Side chain substitutions in a nanobody against an HTH LytTR-type domain-containing protein

The surface that the starting nanobody covered on its target, an HTH LytTR-type domain-containing protein from Bacteroidota, consisted of a helical stretch rich in leucine and glutamate, the loop before it, and neighbouring strands. All structures and outcomes here were computed by a predictive model, not measured.

Target sequence: MKPVETGDQPVEYIFAGGMSFRYLNMLLNEELTIMRRKDTGSGEIPDAGKRILVRKGREFMVIRYEDVAYFFIENGVSYLIDAKSHCKYIMAQPLRNIELTVNSKYFFRVTKKYLVNINAVVKFRPMKKGKLEVQLSPDPKEAVVISQLKAGTFKRWLMEN

Starting nanobody, numbered sequentially along the chain: QVQLVESGGGLVQAGGSLRLACIASGRTSSILVMAWFRQAPGKEREFVAAISWRAGTTYYGESVKGRFTISRDNAKNTVYLQMNRLKPEDTAVYFCAAIALSTYRSGGRKLFGFWGQGTQVTVSS

Folding the sequences together gives this model.
């Protein structure tokens, strides 16, 4: 299975064995909707929109977005890091789509390549030209530097949430 | 928990047909999606077909579309795979798998959490 490398363009990953994430997600959402309508205790059924379908090796996995430390793009492929296990998983959706789905109180697009959970932000320090260097946990393999244009918004996001 | 048992495999001539069955037991009310996968010797496991348990919506892998049909009988807790116009390249162990609601109780869980033992399908030329 190969990801389609298009940067911020819509990307559909075909998981191992040729199963489409989009169609699988559609089947799941149909079932969860039916179960909610039939179940008088519908508050007990998890909301499918709070989960992210991912891959590690040949396995499809479901990760709660609240358990994600950060999402990132590496070599044209979108990944997420689990906050507790530190495992790296391949995402079935482009980062832009994930950004539209997550709760902005808890996630901020710090760069073109990084969408971070507020709980993953350890500290930040000023850099020249009004930029900020952000330290994340777990440590990413590259420096994460917020542009001057986003620096103020990032600081407000941290303070208000 | 959900247990899955496949049956219906065997030896068939190219161009022939077979019908596989997968019987689910245990907490079958928690099932969301049932699927068939297959694995030939030395190859990666391949998606064959899936069906949403209640809605009955189907989805097929490209290599089998038009030849295979997945269906279910909820009263019997059974999913079927009708395989027509079989080719030697369809030779594989076929596995039934399920996605259950328990996948959503905590993060980090495999989506297809329940698997059968597999049934051998051999297509001779």
């Amino acid at each position: 299975m190969k990801p389609v490398e298009t940067g911020d363009q819509p990307v559909e990953y075909i998981f191992a064995g040729g199963m489409s994430f989009r169609y699988l997600n559609m089947l799941l959402n149909e079932e969860l909707t039916i179960m909610r309508r039939k179940d008088t205790g519908s508050g007990e059924i998890p909301d499918a929109g709070k989960r992210i379908l991912v891959r590690k090796g040949r396995e499809f996995m479901v990760i709660r977005y609240e358990d994600v430390a950060y999402f990132f793009i590496e070599n044209g492929v979108s990944y997420l890091i689990d906050a507790k296990s530190h495992c790296k998983y391949i995402m079935a959706q482009p980062l832009r789509n994930i950004e539209l789905t997550v709760n902005s109180k808890y996630f901020f697009r710090v760069t073109k390549k990084y969408l971070v959970n507020i709980n993953a932000v350890v500290k930040f320090r000023p850099m020249k030209k009004g930029k900020l260097e952000v330290q994340l946990s777990p440590d990413p393999k590259e420096a994460v530097v917020i542009s001057q244009l986003k620096a103020g918004t990032f600081k407000r996001w941290l303070m208000e949430n | 928990q959900v247990q899955l048992v496949e049956s219906g495999g065997g030896l068939v001539q190219a161009g022939g047909s077979l019908r596989l069955a997968c019987i689910a037991s245990g907490r079958t009310s928690s099932i969301l999606v049932m699927a068939w996968f297959r694995q030939a010797p030395g190859k990666e496991r391949e998606f064959v077909a899936a069906i949403s348990w209640r809605a009955g919506t189907t989805y097929y892998g490209e290599s089998v579309k038009g030849r295979f049909t997945i269906s279910r009988d909820n009263a019997k807790n059974t999913v079927y795979l009708q395989m027509n116009r079989l080719k030697p390249e369809d030779t594989a162990v076929y596995f039934c798998a399920a996605i259950a609601l328990s996948t959503y109780r905590s993060g980090g869980r495999k989506l297809f959490g329940f698997w059968g033992q597999g049934t051998q399908v051999t297509v001779s030329s």

Each variant was built on the best design so far, called the template.

The first variant had tyrosine in place of Val33, arginine in place of Thr57 and glutamine in place of Arg105. Val33 in CDR1 had rested on target Leu27 and Leu28, Thr57 in CDR2 had touched target Leu27 and hydrogen-bonded to Glu30, and Arg105 in CDR3 had grazed target Arg51. Predicted binding dropped. Tyr33 reached target Leu24 and Arg57 formed a salt bridge with Glu30, but the nanobody shifted and framework Phe47 lost its backbone bond to target Gly17. The larger side chains may have unseated it.

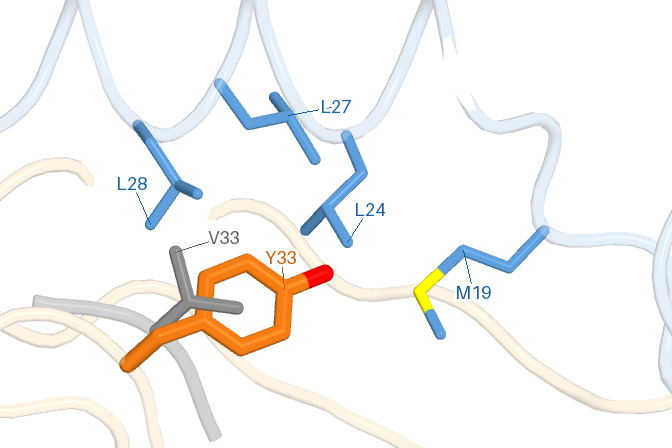
Tyrosine in place of Val33 near target Leu24, Leu27 and Leu28, with the old side chain gray, the new one orange and target residues blue. Throughout, dashed lines are the polar contacts of just the one model drawn; the discussion ignores those that don't recur across predictions.

Next came arginine in place of Ala55, histidine in place of Tyr59 and tryptophan in place of Gly108. In CDR2, Ala55 had contacted target Glu30 and Glu31, and Tyr59 target Met19, Ser20 and Tyr23. Gly108 in CDR3 had paired backbones with target Val62. The computed change in binding was a decrease. Arg55 traded target Glu30 for Ile34, His59 missed Met19, and Trp108 gave up the backbone bond, and any of these could have contributed.

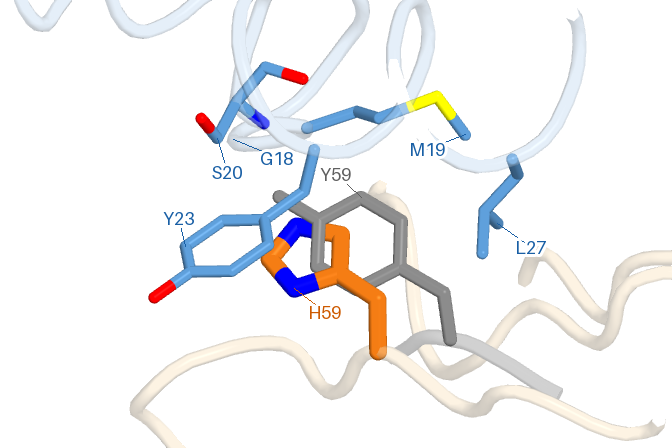
Histidine in place of Tyr59, beside target Met19, Ser20 and Tyr23.

Tyrosine in place of Ser52 was paired with valine in place of Ile99. Ser52 in CDR2 had sat against target Leu27 and Glu31, and Ile99 in CDR3 against Leu28. The pair appeared detrimental to predicted binding. The nanobody could not be placed reliably, perhaps because a ring did not fit where serine had been.

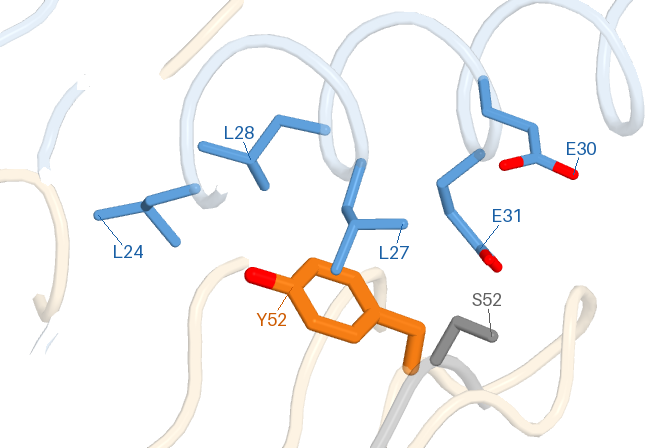
Tyrosine in place of Ser52, with target Leu27, Glu30 and Glu31.

Valine in place of Ala50 in CDR2 came with lysine in place of Arg109 in CDR3. The old residues had only brushed the target, at Leu27 and at Phe60 through Val62 respectively. Next to the template, this variant was predicted to bind about equally well, and it was not kept. Val50 settled on target Leu27 while Val33 lost its leucine contacts, possibly an even trade. Lys109 remained peripheral.

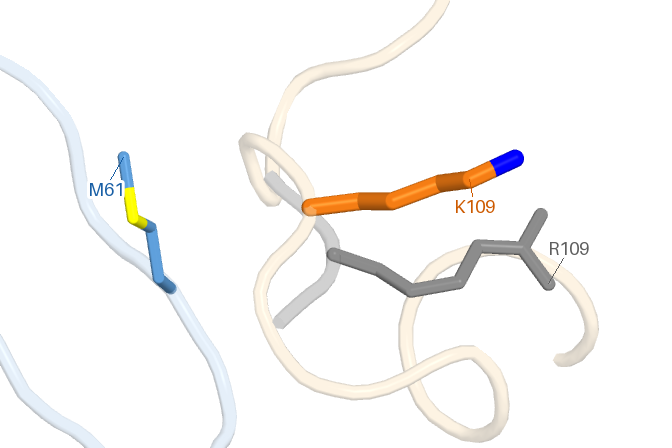
Lysine in place of Arg109, near target Met61.

A CDR3 variant had alanine in place of Gly108, tyrosine in place of Arg109 and methionine in place of Lys110. Gly108 had bonded to the backbone of target Val62, Arg109 had skimmed that strand, and Lys110 had leaned on target Glu59. Under these substitutions, modelled affinity went up, and the variant became the template. In a shifted pose, Tyr109 lay against target Leu53, Arg55 and Phe60 and hydrogen-bonded to the Arg55 backbone. Ala108 met target Ala92, and Met110 had no stable partner. The aromatic packing plausibly helped, though it was not tested separately.

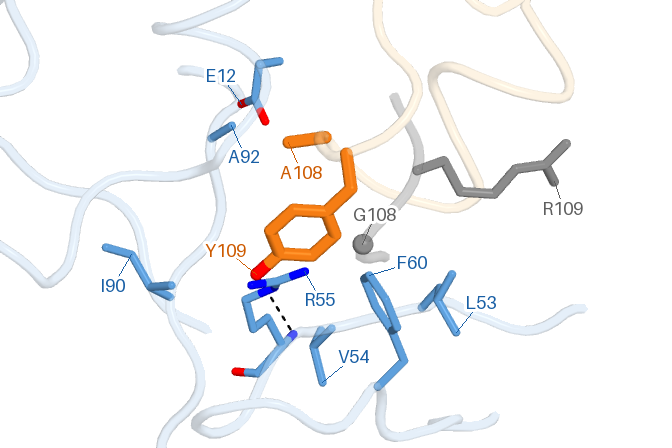
Tyrosine in place of Arg109 and alanine in place of Gly108 near target Leu53, Arg55, Phe60 and Ala92, with the old binder laid onto the new pose.

This template then received tyrosine in place of Arg54, phenylalanine in place of Tyr104 and lysine in place of Arg105. Arg54 in CDR2 had formed a salt bridge with target Glu31 and touched Ile34 and Met35. Tyr104 in CDR3 had contacted target Leu28, Leu32 and Thr101, with hydrogen bonds to Gln93 and Asn97, and Arg105 had also touched Thr101. In sum, the prediction was a large setback. No dependable pose emerged, so the loss of arginine's charge or tyrosine's hydroxyl was only a possible cause.

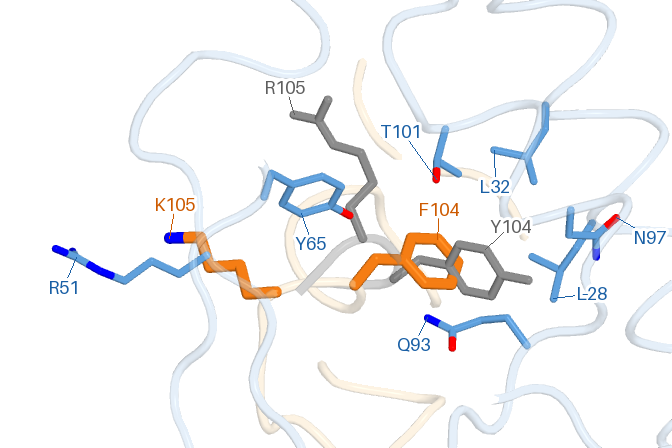
Phenylalanine in place of Tyr104 and lysine in place of Arg105, laid onto the earlier pose near target Leu32, Gln93, Asn97 and Thr101.

Lysine in place of Arg105 was also combined with valine in place of Ala55. The old residues had contacted target Thr101, and Glu30 and Glu31, respectively. Predicted binding fell sharply. Val55 added target Ile34, but Lys105 found no lasting contact, the pose moved, and Tyr104 left target Leu28 and Leu32. Even these mild substitutions seemed enough to dislodge part of CDR3.

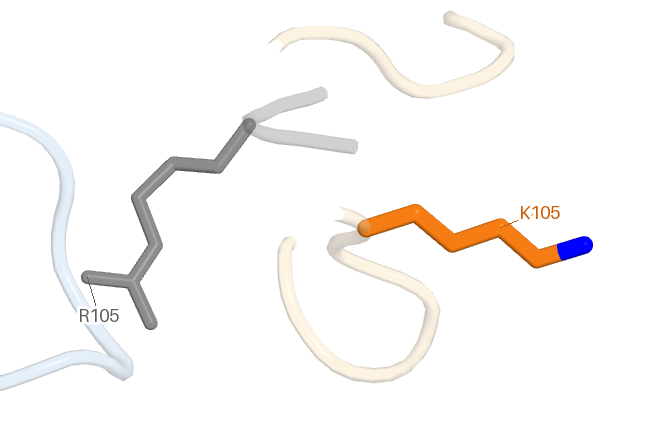
Lysine in place of Arg105, with the old binder laid onto the new pose and no target residue close enough to draw.

Late in CDR3, serine in place of Phe112 came with leucine in place of Gly113. Phe112 had rested on target Met19 and Leu24, while Gly113 had no consistent contact. The computed change in binding was an increase, and both substitutions joined the template. The nanobody took a different pose, with Leu113 against target Ile14 and Phe60 and Ser112 just grazing Phe60. Moving the hydrophobic bulk one position along may have let the loop sit better.

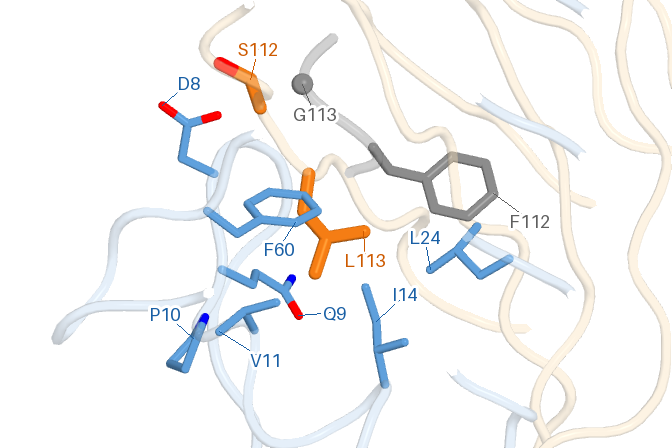
Leucine in place of Gly113 and serine in place of Phe112, near target Ile14, Leu24 and Phe60.

The following variant had alanine in place of Trp53, proline in place of Thr103 and lysine in place of Met110. Trp53 in CDR2 had bonded through its backbone to target Glu31, Thr103 in CDR3 had no regular partner, and Met110 now lay on target Glu59 and Met61. The set appeared strongly detrimental to modelled binding. Ala53 kept the bond, Pro103 stayed uninvolved, and Lys110 formed a salt bridge with target Asp8. However, Val33 lost target Leu24 and Ile99 lost Phe60, suggesting that the ion pair did not repay the lost packing.

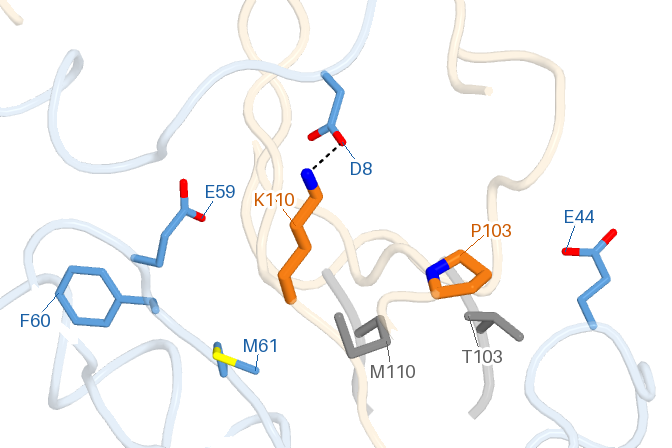
Lysine in place of Met110 and proline in place of Thr103, with target Asp8, Glu59 and Met61.

Arginine in place of Tyr109, lysine in place of Met110 and glycine in place of Leu113 restored three starting residues. In the template, Tyr109 had touched target Leu32, Arg51 and Val62, Met110 target Glu59 and Met61, and Leu113 target Ile14 and Phe60. Next to the template, this variant was predicted to bind far worse. Arg109 kept a backbone bond to target Val62 but sat near the positive Arg51, Lys110 paired with Glu59, and Gly113 made only a backbone bond to target Gln9. Charge repulsion and reduced hydrophobic contact probably both counted.

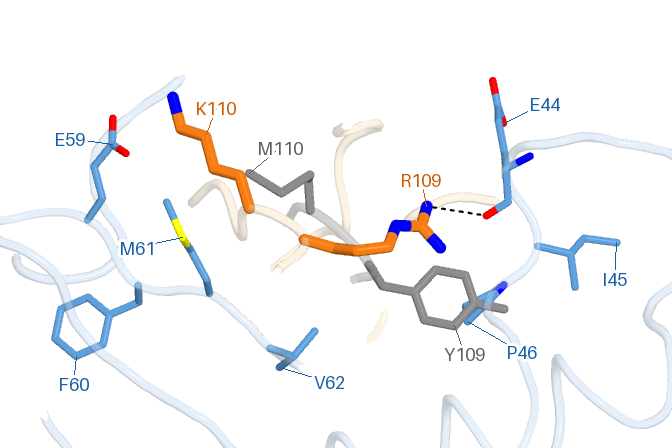
Arginine in place of Tyr109 and lysine in place of Met110, beside target Glu59, Met61 and Val62.

Alanine in place of Trp53 and glycine in place of Ala55 then accompanied arginine in place of Tyr109. Both CDR2 backbones had bonded to target Glu31, Ala55 had touched Glu30, and Tyr109 had lain among target Leu32, Arg51 and Val62. Under these substitutions, expected affinity went down steeply. The backbone bonds survived a shift in pose, but Gly55 lost Glu30 and Arg109 again approached target Arg51. An uncharged ring likely suited that neighbour better than another positive charge.

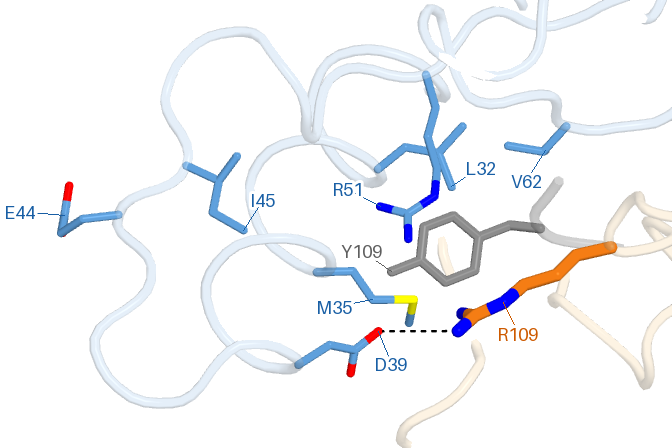
Arginine in place of Tyr109, among target Leu32, Arg51 and Val62.

Isoleucine in place of Val33 was tried with lysine in place of Met110. Val33 had touched target Leu24, Leu27 and Leu28, and Met110 target Glu59 and Met61. Overall, the prediction was a major setback. Lys110 formed salt bridges with target Asp8 and Glu59, yet Ile33 and Ile99 both lost Leu24, and Ile99 lost Phe60. Packing again seemed to matter more than added ion pairs.

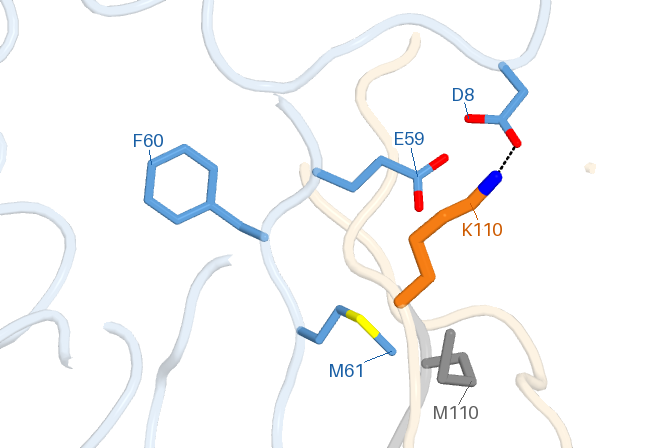
Lysine in place of Met110, near target Asp8, Glu59 and Met61.

Another variant had threonine in place of Ser52, alanine in place of Trp53 and aspartate in place of Tyr104. Ser52 had nestled against target Leu27 and Glu31 and hydrogen-bonded to Glu30, Trp53 had bonded to Glu31, and Tyr104 had skimmed target Glu44, Asp47, Arg51 and Arg64. Predicted binding dropped heavily. There was no trustworthy pose to interpret, though crowding at position 52 or repulsion between acids was conceivable.

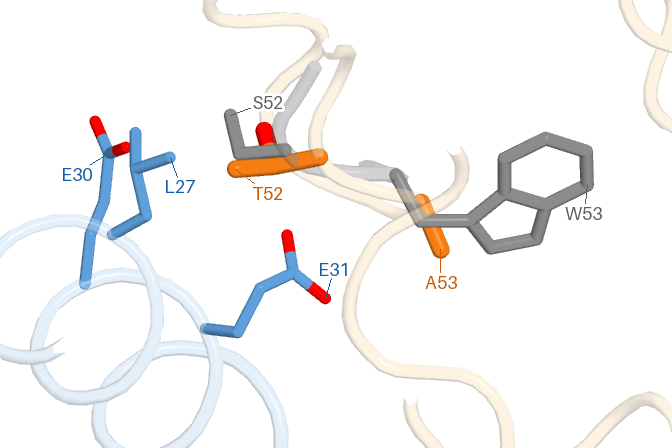
Threonine in place of Ser52 and alanine in place of Trp53, with target Leu27, Glu30 and Glu31.

Alanine in place of Trp53 and lysine in place of Met110 were also tested as a pair. Trp53 had bonded to target Glu31, and Met110 had covered Glu59 and Met61. The computed change in binding was a large decrease. Ala53 retained the bond and Lys110 paired with Glu59, but binder Leu32 lost target Leu32, and Ile99 lost Phe60. Tryptophan may have braced the nanobody's own loops, although its effect could not be separated from that of methionine.

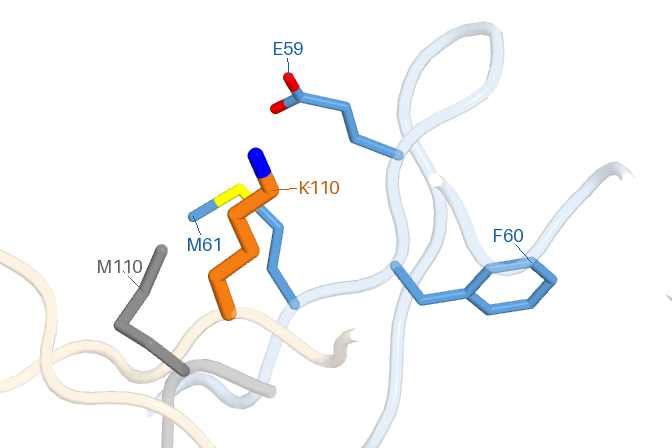
Lysine in place of Met110, beside target Glu59, Phe60 and Met61.

Proline in place of binder Leu32 came with arginine in place of Ser52 and threonine in place of Ser112. That CDR1 leucine had touched target Leu28, Glu31 and Leu32, Ser52 had fitted against the same helix, and Ser112 had brushed target Phe60. The combination appeared highly detrimental to predicted binding. The complex could not be modelled with confidence. Proline might have distorted CDR1, or arginine might have been too large.

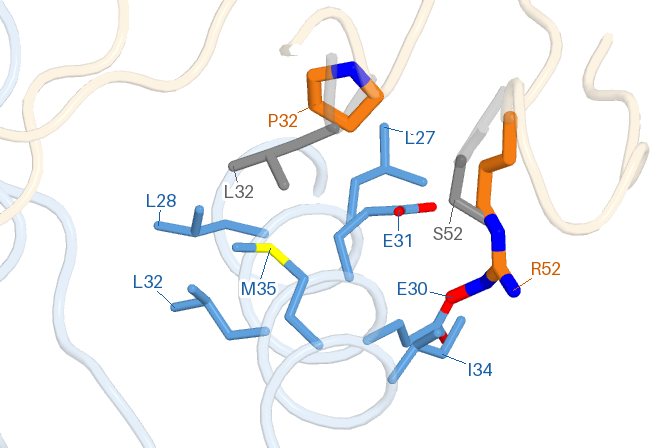
Arginine in place of Ser52 and proline in place of binder Leu32, near target Leu27, Leu28, Glu31 and Leu32.

The best design was the eighth variant, carrying Ala108, Tyr109, Met110, Ser112 and Leu113. It was predicted to bind far better than the start, with moderate confidence in the modelled interface.

Final sequence: QVQLVESGGGLVQAGGSLRLACIASGRTSSILVMAWFRQAPGKEREFVAAISWRAGTTYYGESVKGRFTISRDNAKNTVYLQMNRLKPEDTAVYFCAAIALSTYRSGAYMLSLFWGQGTQVTVSS

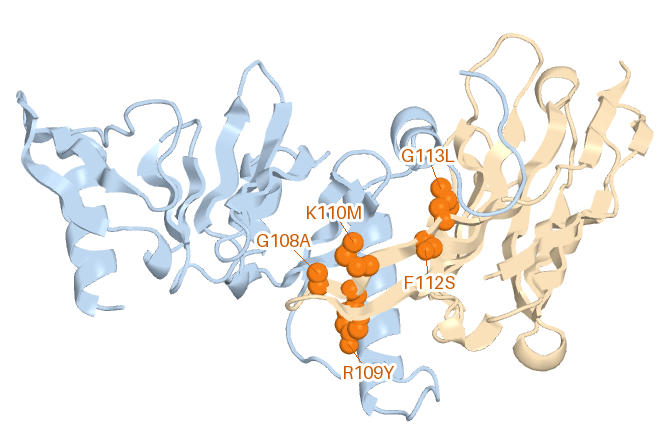
The final complex, with the target pale blue, the binder pale orange and side chains that differ from the start as orange spheres.

Against the target's helix, the predictions favored hydrophobic Leu32 and Val33 in CDR1 on the leucines, and an unchanged CDR2. There, small Ser52 and Ala55, together with Trp53, Arg54 and Thr57, engaged target Glu30 and Glu31. Binder Tyr59 and Phe47 covered the preceding loop. In CDR3 they favored uncharged packing residues: aromatic Tyr109 beside target Arg51, Met110 and Leu111 along the strand, and Ile99 and Leu113 on target Ile14 and Phe60, with backbone pairing at binder positions 109 and 111.

They disfavored variants with anything larger than serine at binder position 52, alanine at 53, or positive charge returned to 109 or 110, even when new salt bridges formed. Because the substitutions always came in groups, these preferences were inferred from recurring patterns and were not established for any single position.